Biochemist: The target's N-terminal methionine stands out at this site, with several binder residues gathered around it. Here are the sequences.

Target, a MarR family transcriptional regulator from Pseudonocardiaceae: MTASTLSHRDVEFLKAVADGRVELTASSEPHVYVDGLSCCDQFGARLLIHAGLVRRVPGNGSRIPAKLTDAGRDAIR

Starting nanobody, numbered sequentially along the chain: EVQLQASGGGLVQAGGSLRLSCAASGRTSGVYGVAWFRQAPGKEREFVTAINLIVGRTSYTDSVKGRFTISRDNAKNTVYLEMNSLKPEDTAVYYCATPKKLDDDDSYEEKHMDYWGQGTQVTVSS

The predicted pose of the binder on its target:
Amino acid sequence: MTASTLSHRDVEFLKAVADGRVELTASSEPHVYVDGLSCCDQFGARLLIHAGLVRRVPGNGSRIPAKLTDAGRDAIR
Amino acid sequence: EVQLQASGGGLVQAGGSLRLSCAASGRTSGVYGVAWFRQAPGKEREFVTAINLIVGRTSYTDSVKGRFTISRDNAKNTVYLEMNSLKPEDTAVYYCATPKKLDDDDSYEEKHMDYWGQGTQVTVSS
């Protein structure tokens, strides 16, 4: 278990999610897009998703919009 | 995979305190949150409290708010449950559990827990 302090990169990713700039594939190990481009830190982004800070907006398609959970919003306040 | 060990139970007088521990071993990098459940004799197992290990966000069932505190020591891969002002109604076997992923706000439901520790008995006498 690593320390739970969010990095600046983590916070910026979560802010991008809050701004509606992040999309995910439907897989349990999703591929992450920011502003339409593949996120360069897929591992870091997936950790935040698996930690319950980010989830998909329900819908169809190969790239699904993401939003913050309540925990995700708390993490960037 | 992940092994959880709950400990620290015992017999205590009403109004007393106990601290439970849930130690994680194995692939602990995939442990994002820990929940405590309890089961009293003849009752269904119920949610008590949980902590998100990444951001430290906690939740509590109403009957324990203000009396129980969940905390973490990530360096030791251990979650603690401080139980104060204990009541006979808190008598139960306490279990810690973790899901493989926290993909939504309700990830701490019993049915979504993937790994369970063995229970530790807490007995509160009047």

Structural biologist: That is the target's M1, and the site also includes helical stretches around its A51 and D74. All structures and changes in binding here are predictions, not measurements. Each mutant is compared with the template, the best design so far.

Biochemist: What does R57L do in the binder's CDR2?

Structural biologist: R57 lies against the target's A71 and forms a salt bridge with D74. The substitution is predicted to be deleterious. The mutant cannot be placed with confidence, though losing the charge pair is a plausible cause.

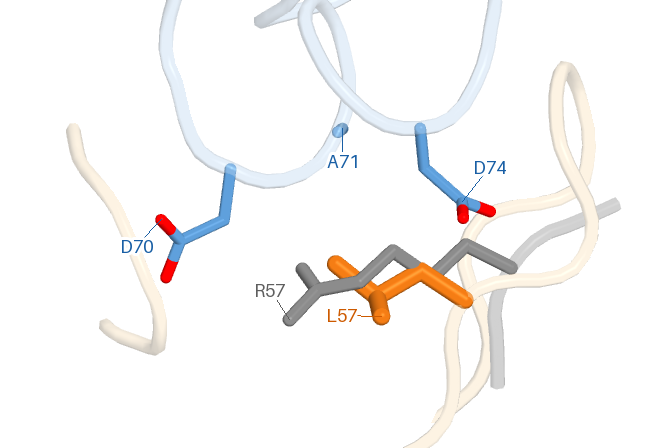
R57L is shown near the target's D70, A71 and D74, with the old side chain gray, the new one orange and target residues blue. Throughout, dashed lines are the polar contacts of just the one model drawn; the text goes by what most predictions agree on, which may be fewer bonds.

Biochemist: And N52H, in the same loop?

Structural biologist: N52 hydrogen-bonds to the backbone of the target's A51. Histidine is predicted to be beneficial, and this mutant becomes the template. The bond persists, and the binder's R57 now also packs against D74, so the ring may help settle the loop.

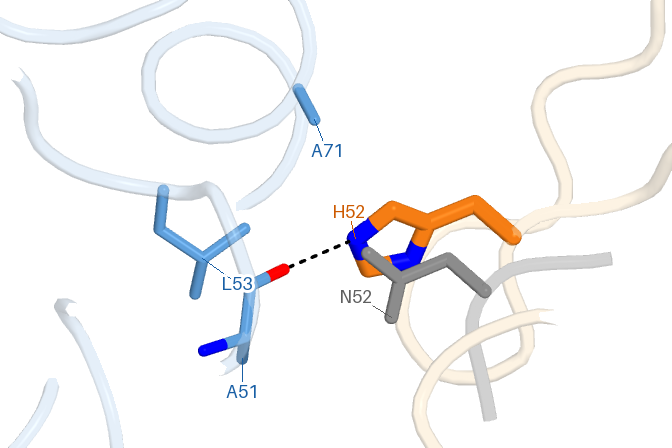
N52H is shown with the target's A51, L53 and A71.

Biochemist: What about V55I, also in CDR2?

Structural biologist: In this template, V55 rests on the target's A71, D74 and A75. The prediction for isoleucine is deleterious. It keeps the alanines, but neither it nor the binder's R57 packs against D74, suggesting that the extra carbon disturbs a close fit.

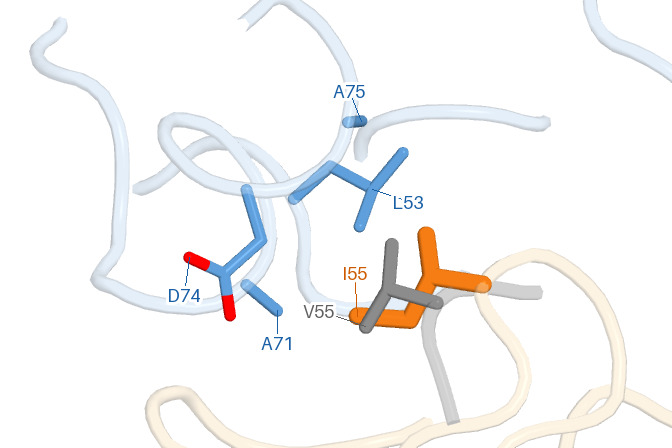
V55I is shown with the target's L53, A71, D74 and A75.

Biochemist: How does G30S fare in CDR1?

Structural biologist: G30 has no lasting contact with the target, and the change is predicted to be neutral, so the template stays. Serine makes none either. The binder's D105 gains a salt bridge to the target's R55 while R57 loses its packing on D74, perhaps offsetting changes.

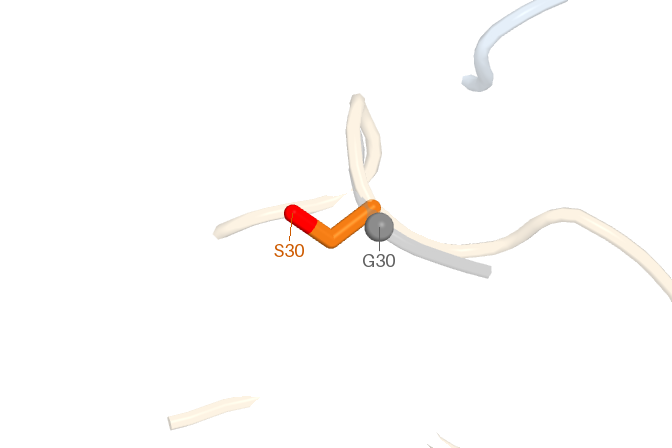
G30S is shown with no target residue close enough to draw.

Biochemist: What happens with R57K?

Structural biologist: The arginine now lies along the target's D70, A71 and D74, with its salt bridge to D74. Lysine is predicted to be deleterious. It holds no stable contact, so positive charge alone seems insufficient without arginine's reach and broad guanidinium group.

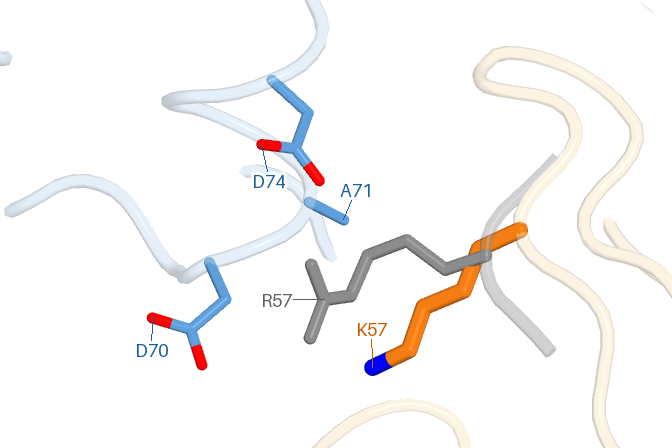
R57K is shown with the target's D70, A71 and D74.

Biochemist: And V55T?

Structural biologist: This replaces the valine on the target's A71, D74 and A75 with a polar residue of similar shape. A deleterious effect is predicted. Threonine and the binder's R57 both lack packing against D74, although the binder's I54 gains the target's L53. A hydroxyl probably suits this alanine surface less than a methyl does.

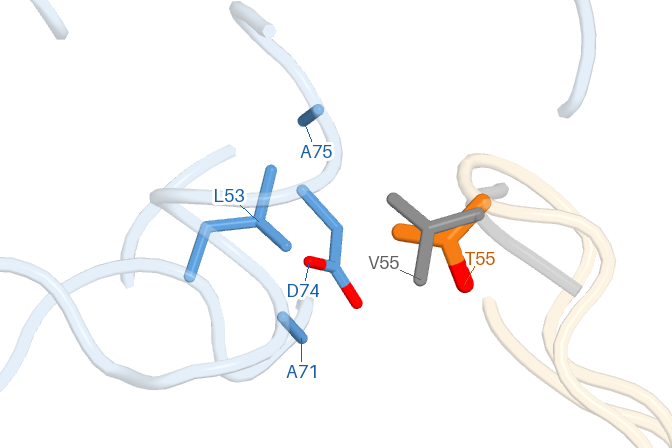
V55T is shown with the target's L53, A71, D74 and A75.

Biochemist: What does R57Y give?

Structural biologist: It removes the arginine that covers the target's D70 and A71 and pairs with D74. This mutant is predicted to be deleterious. Tyrosine covers the same residues and hydrogen-bonds to D74 and the D70 backbone, but the binder's I54 loses the target's L6. Uncharged hydrogen bonds apparently cannot replace the salt bridge.

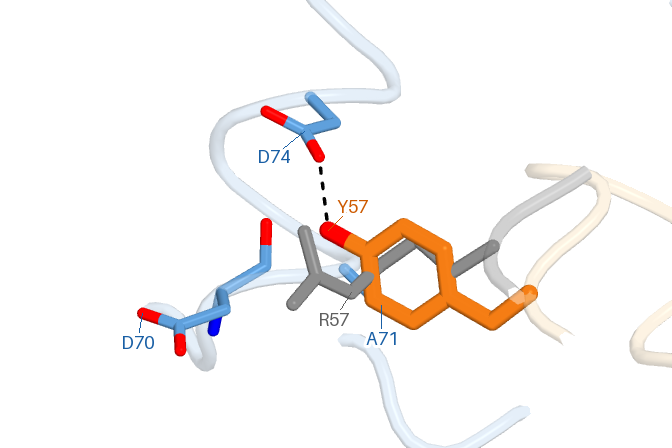
R57Y is shown with the target's D70, A71 and D74.

Biochemist: In CDR3, what about D106V?

Structural biologist: D106 only grazes the target's A71. Valine is predicted to be neutral and is not kept. It merely brushes the target's G52, so the position looks peripheral. Elsewhere, the binder's D103 gains a hydrogen bond to the target's H50, and R57 stops packing against D74.

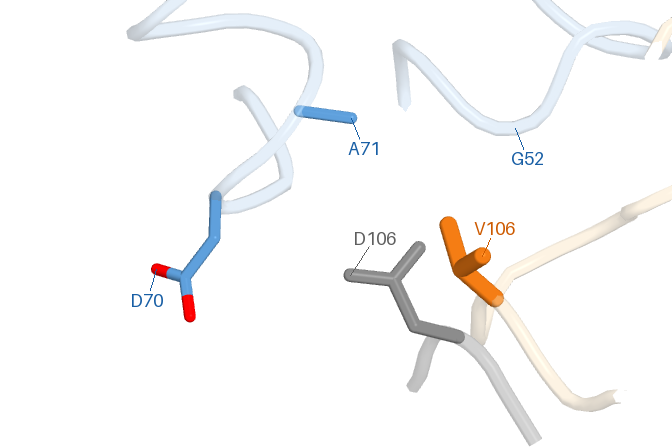
D106V is shown with the target's G52, D70 and A71.

Biochemist: And L102P, in that loop too?

Structural biologist: L102 sits on the target's A51 and makes a main-chain hydrogen bond with the backbone of H50. Proline is predicted to be strongly deleterious. No reliable binding geometry emerges. Proline lacks an amide hydrogen and constrains the chain, either of which could break that backbone pairing.

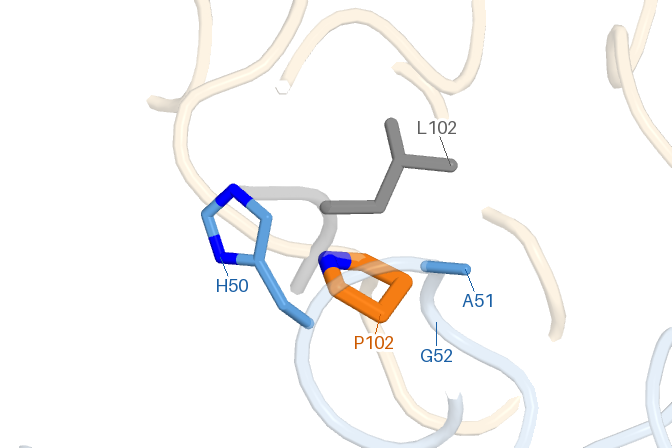
L102P is shown with the target's H50, A51 and G52.

Biochemist: Next door, what does D103S do?

Structural biologist: D103 makes only glancing contact with the target's G52. The substitution is predicted to be beneficial and joins N52H in the template. Serine touches G52 just as lightly, so the contacts do not explain the gain. Removing a negative charge from an acidic loop might help.

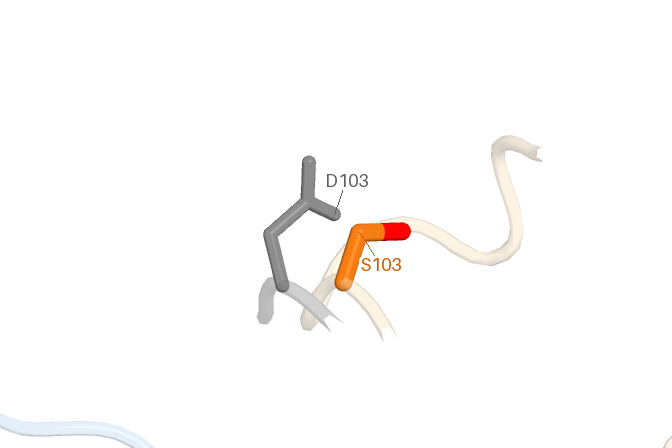
D103S is shown with no target residue near enough to draw.

Biochemist: How does R57L behave on this template?

Structural biologist: R57 still spans the target's D70, A71 and D74, salt bridge included. Here leucine is predicted to be strongly deleterious. It hardly reaches A71 and offers the aspartates no charge partner, which likely outweighs the binder's D106 moving away from the like-charged D70.

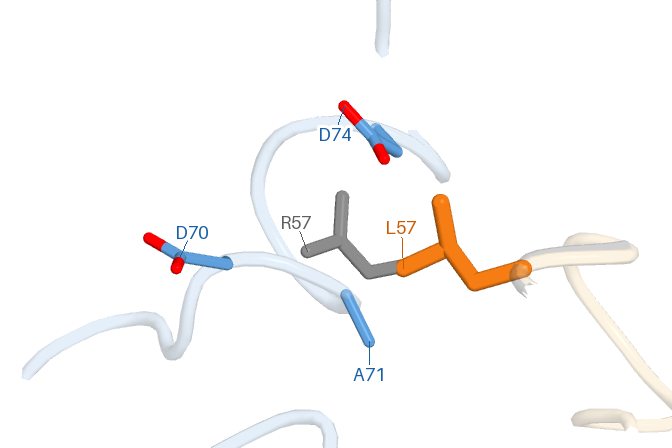
R57L is shown with the target's D70, A71 and D74.

Biochemist: What about the binder's L53F, in CDR2?

Structural biologist: That leucine packs against the target's M1. For phenylalanine, the prediction is strongly deleterious. The complex is too uncertain to describe, but the ring may be too bulky beside the methionine.

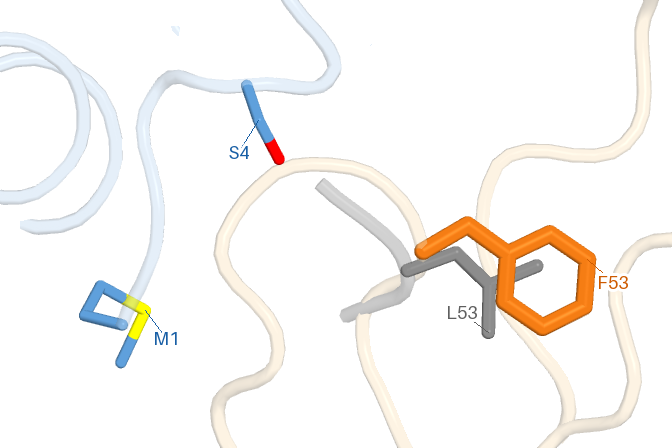
L53F is shown with the target's M1 and S4.

Biochemist: And V55I, with serine now at 103?

Structural biologist: The valine still contacts the target's A71, D74 and A75. The mutant is predicted to be strongly deleterious. Isoleucine again loses D74, and separating the binder's D106 from the target's D70 does not compensate. Valine's compact shape seems to matter.

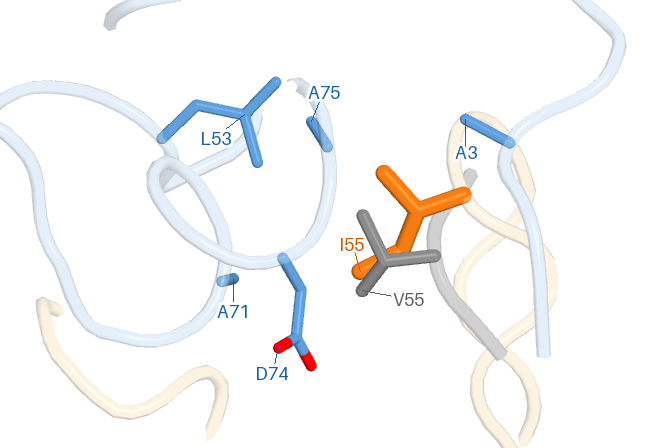
V55I is shown with the target's A3, L53, A71, D74 and A75.

Biochemist: What does the binder's L53H do?

Structural biologist: It puts a polar ring where leucine meets the target's M1, and is predicted to be strongly deleterious. Histidine leaves M1 and only skims A3, while the binder's R57 loses the target's A71. The methionine probably needs a nonpolar partner.

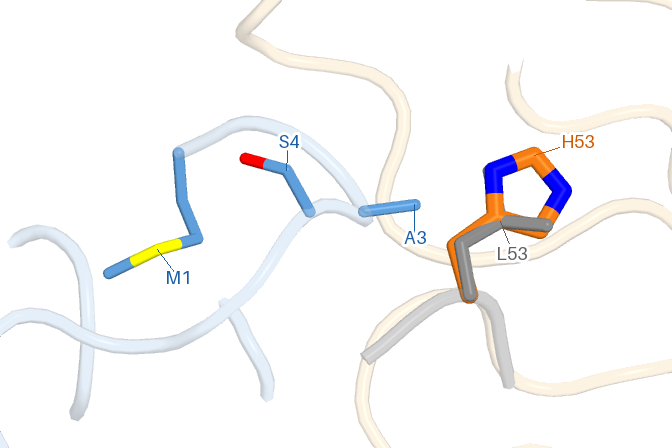
L53H is shown with the target's M1, A3 and S4.

Biochemist: And L53I?

Structural biologist: The binder residue against the target's M1 keeps its size but branches closer to the backbone. That is predicted to be deleterious. Isoleucine finds no persistent contact, and a new salt bridge from the binder's R57 to D70 does not rescue it. Shape appears to count alongside hydrophobicity.

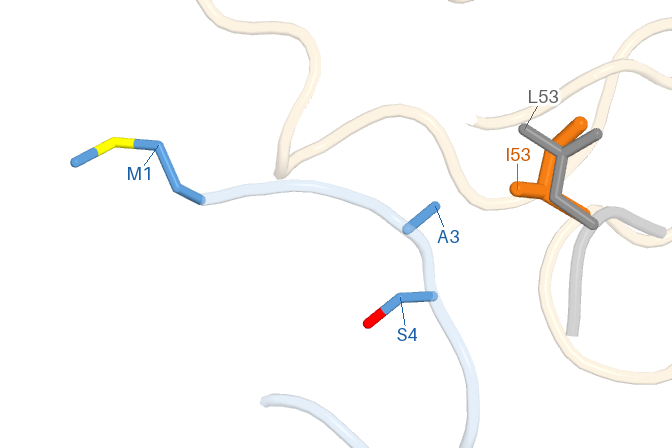
L53I is shown with the target's M1, A3 and S4.

Biochemist: What happens with H52N, restoring the starting residue?

Structural biologist: H52 hydrogen-bonds to the backbone of the target's A51. The reversion is predicted to be deleterious. Asparagine now only brushes the target's A51, L53 and A71, suggesting that histidine holds the bond more dependably.

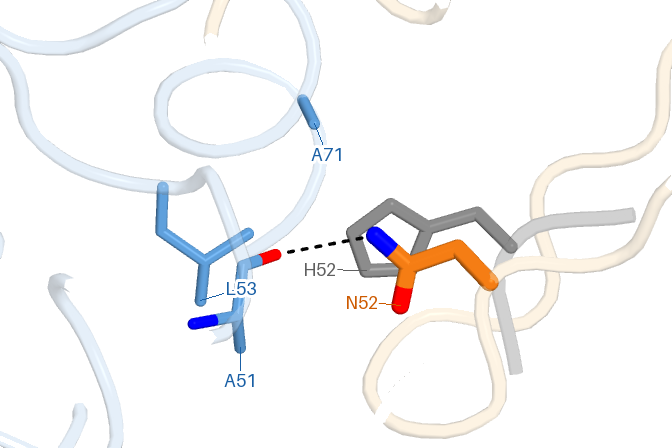
H52N is shown with the target's A51, L53 and A71.

Biochemist: And Y32F, in CDR1?

Structural biologist: Y32 lies against the target's H50 and A51. Removing its hydroxyl is predicted to be beneficial, and the substitution is kept. Phenylalanine adds the target's L47, which tyrosine touched in the starting design, and the binder's D104 gains the target's T69. The less polar ring probably sits better on this largely nonpolar helix face.

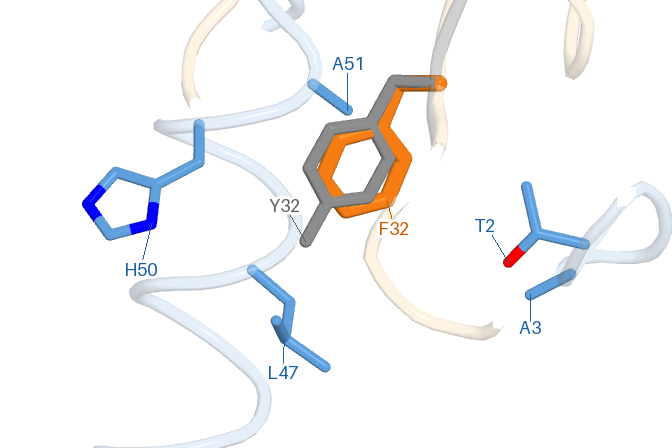
Y32F is shown with the target's T2, A3, L47, H50 and A51.

Biochemist: Which design is best overall?

Structural biologist: The one carrying Y32F, N52H and D103S. Together they are predicted to be strongly beneficial relative to the start, and the interface is modelled with confidence.

Its sequence is: EVQLQASGGGLVQAGGSLRLSCAASGRTSGVFGVAWFRQAPGKEREFVTAIHLIVGRTSYTDSVKGRFTISRDNAKNTVYLEMNSLKPEDTAVYYCATPKKLSDDDSYEEKHMDYWGQGTQVTVSS

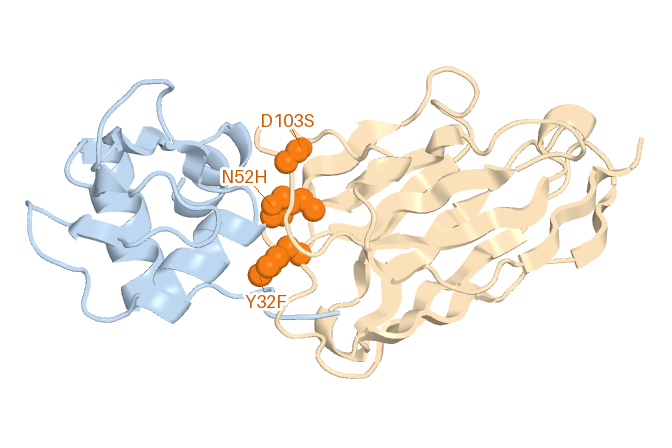
The final complex has the target in pale blue, the binder in pale orange and side chains that differ from the start as orange spheres.

Biochemist: So what does this target want from a binder?

Structural biologist: The predictions favor leucine at binder position 53 against the target's M1, which framework residues A24, N77 and V79 also surround. Around the target's H50 and A51, they favor phenylalanine at 32, histidine at 52 for the backbone hydrogen bond, and L102 with its main-chain pairing intact. On the target's A71 to A75 helix, they favor a compact valine at 55 and an arginine at 57 paired with D74. Serine is preferred over aspartate at 103, while positions 30 and 106 tolerate the substitutions tried. The predictions argue against proline at 102, rings or isoleucine at 53, a larger or polar residue at 55, and leucine, lysine or tyrosine at 57.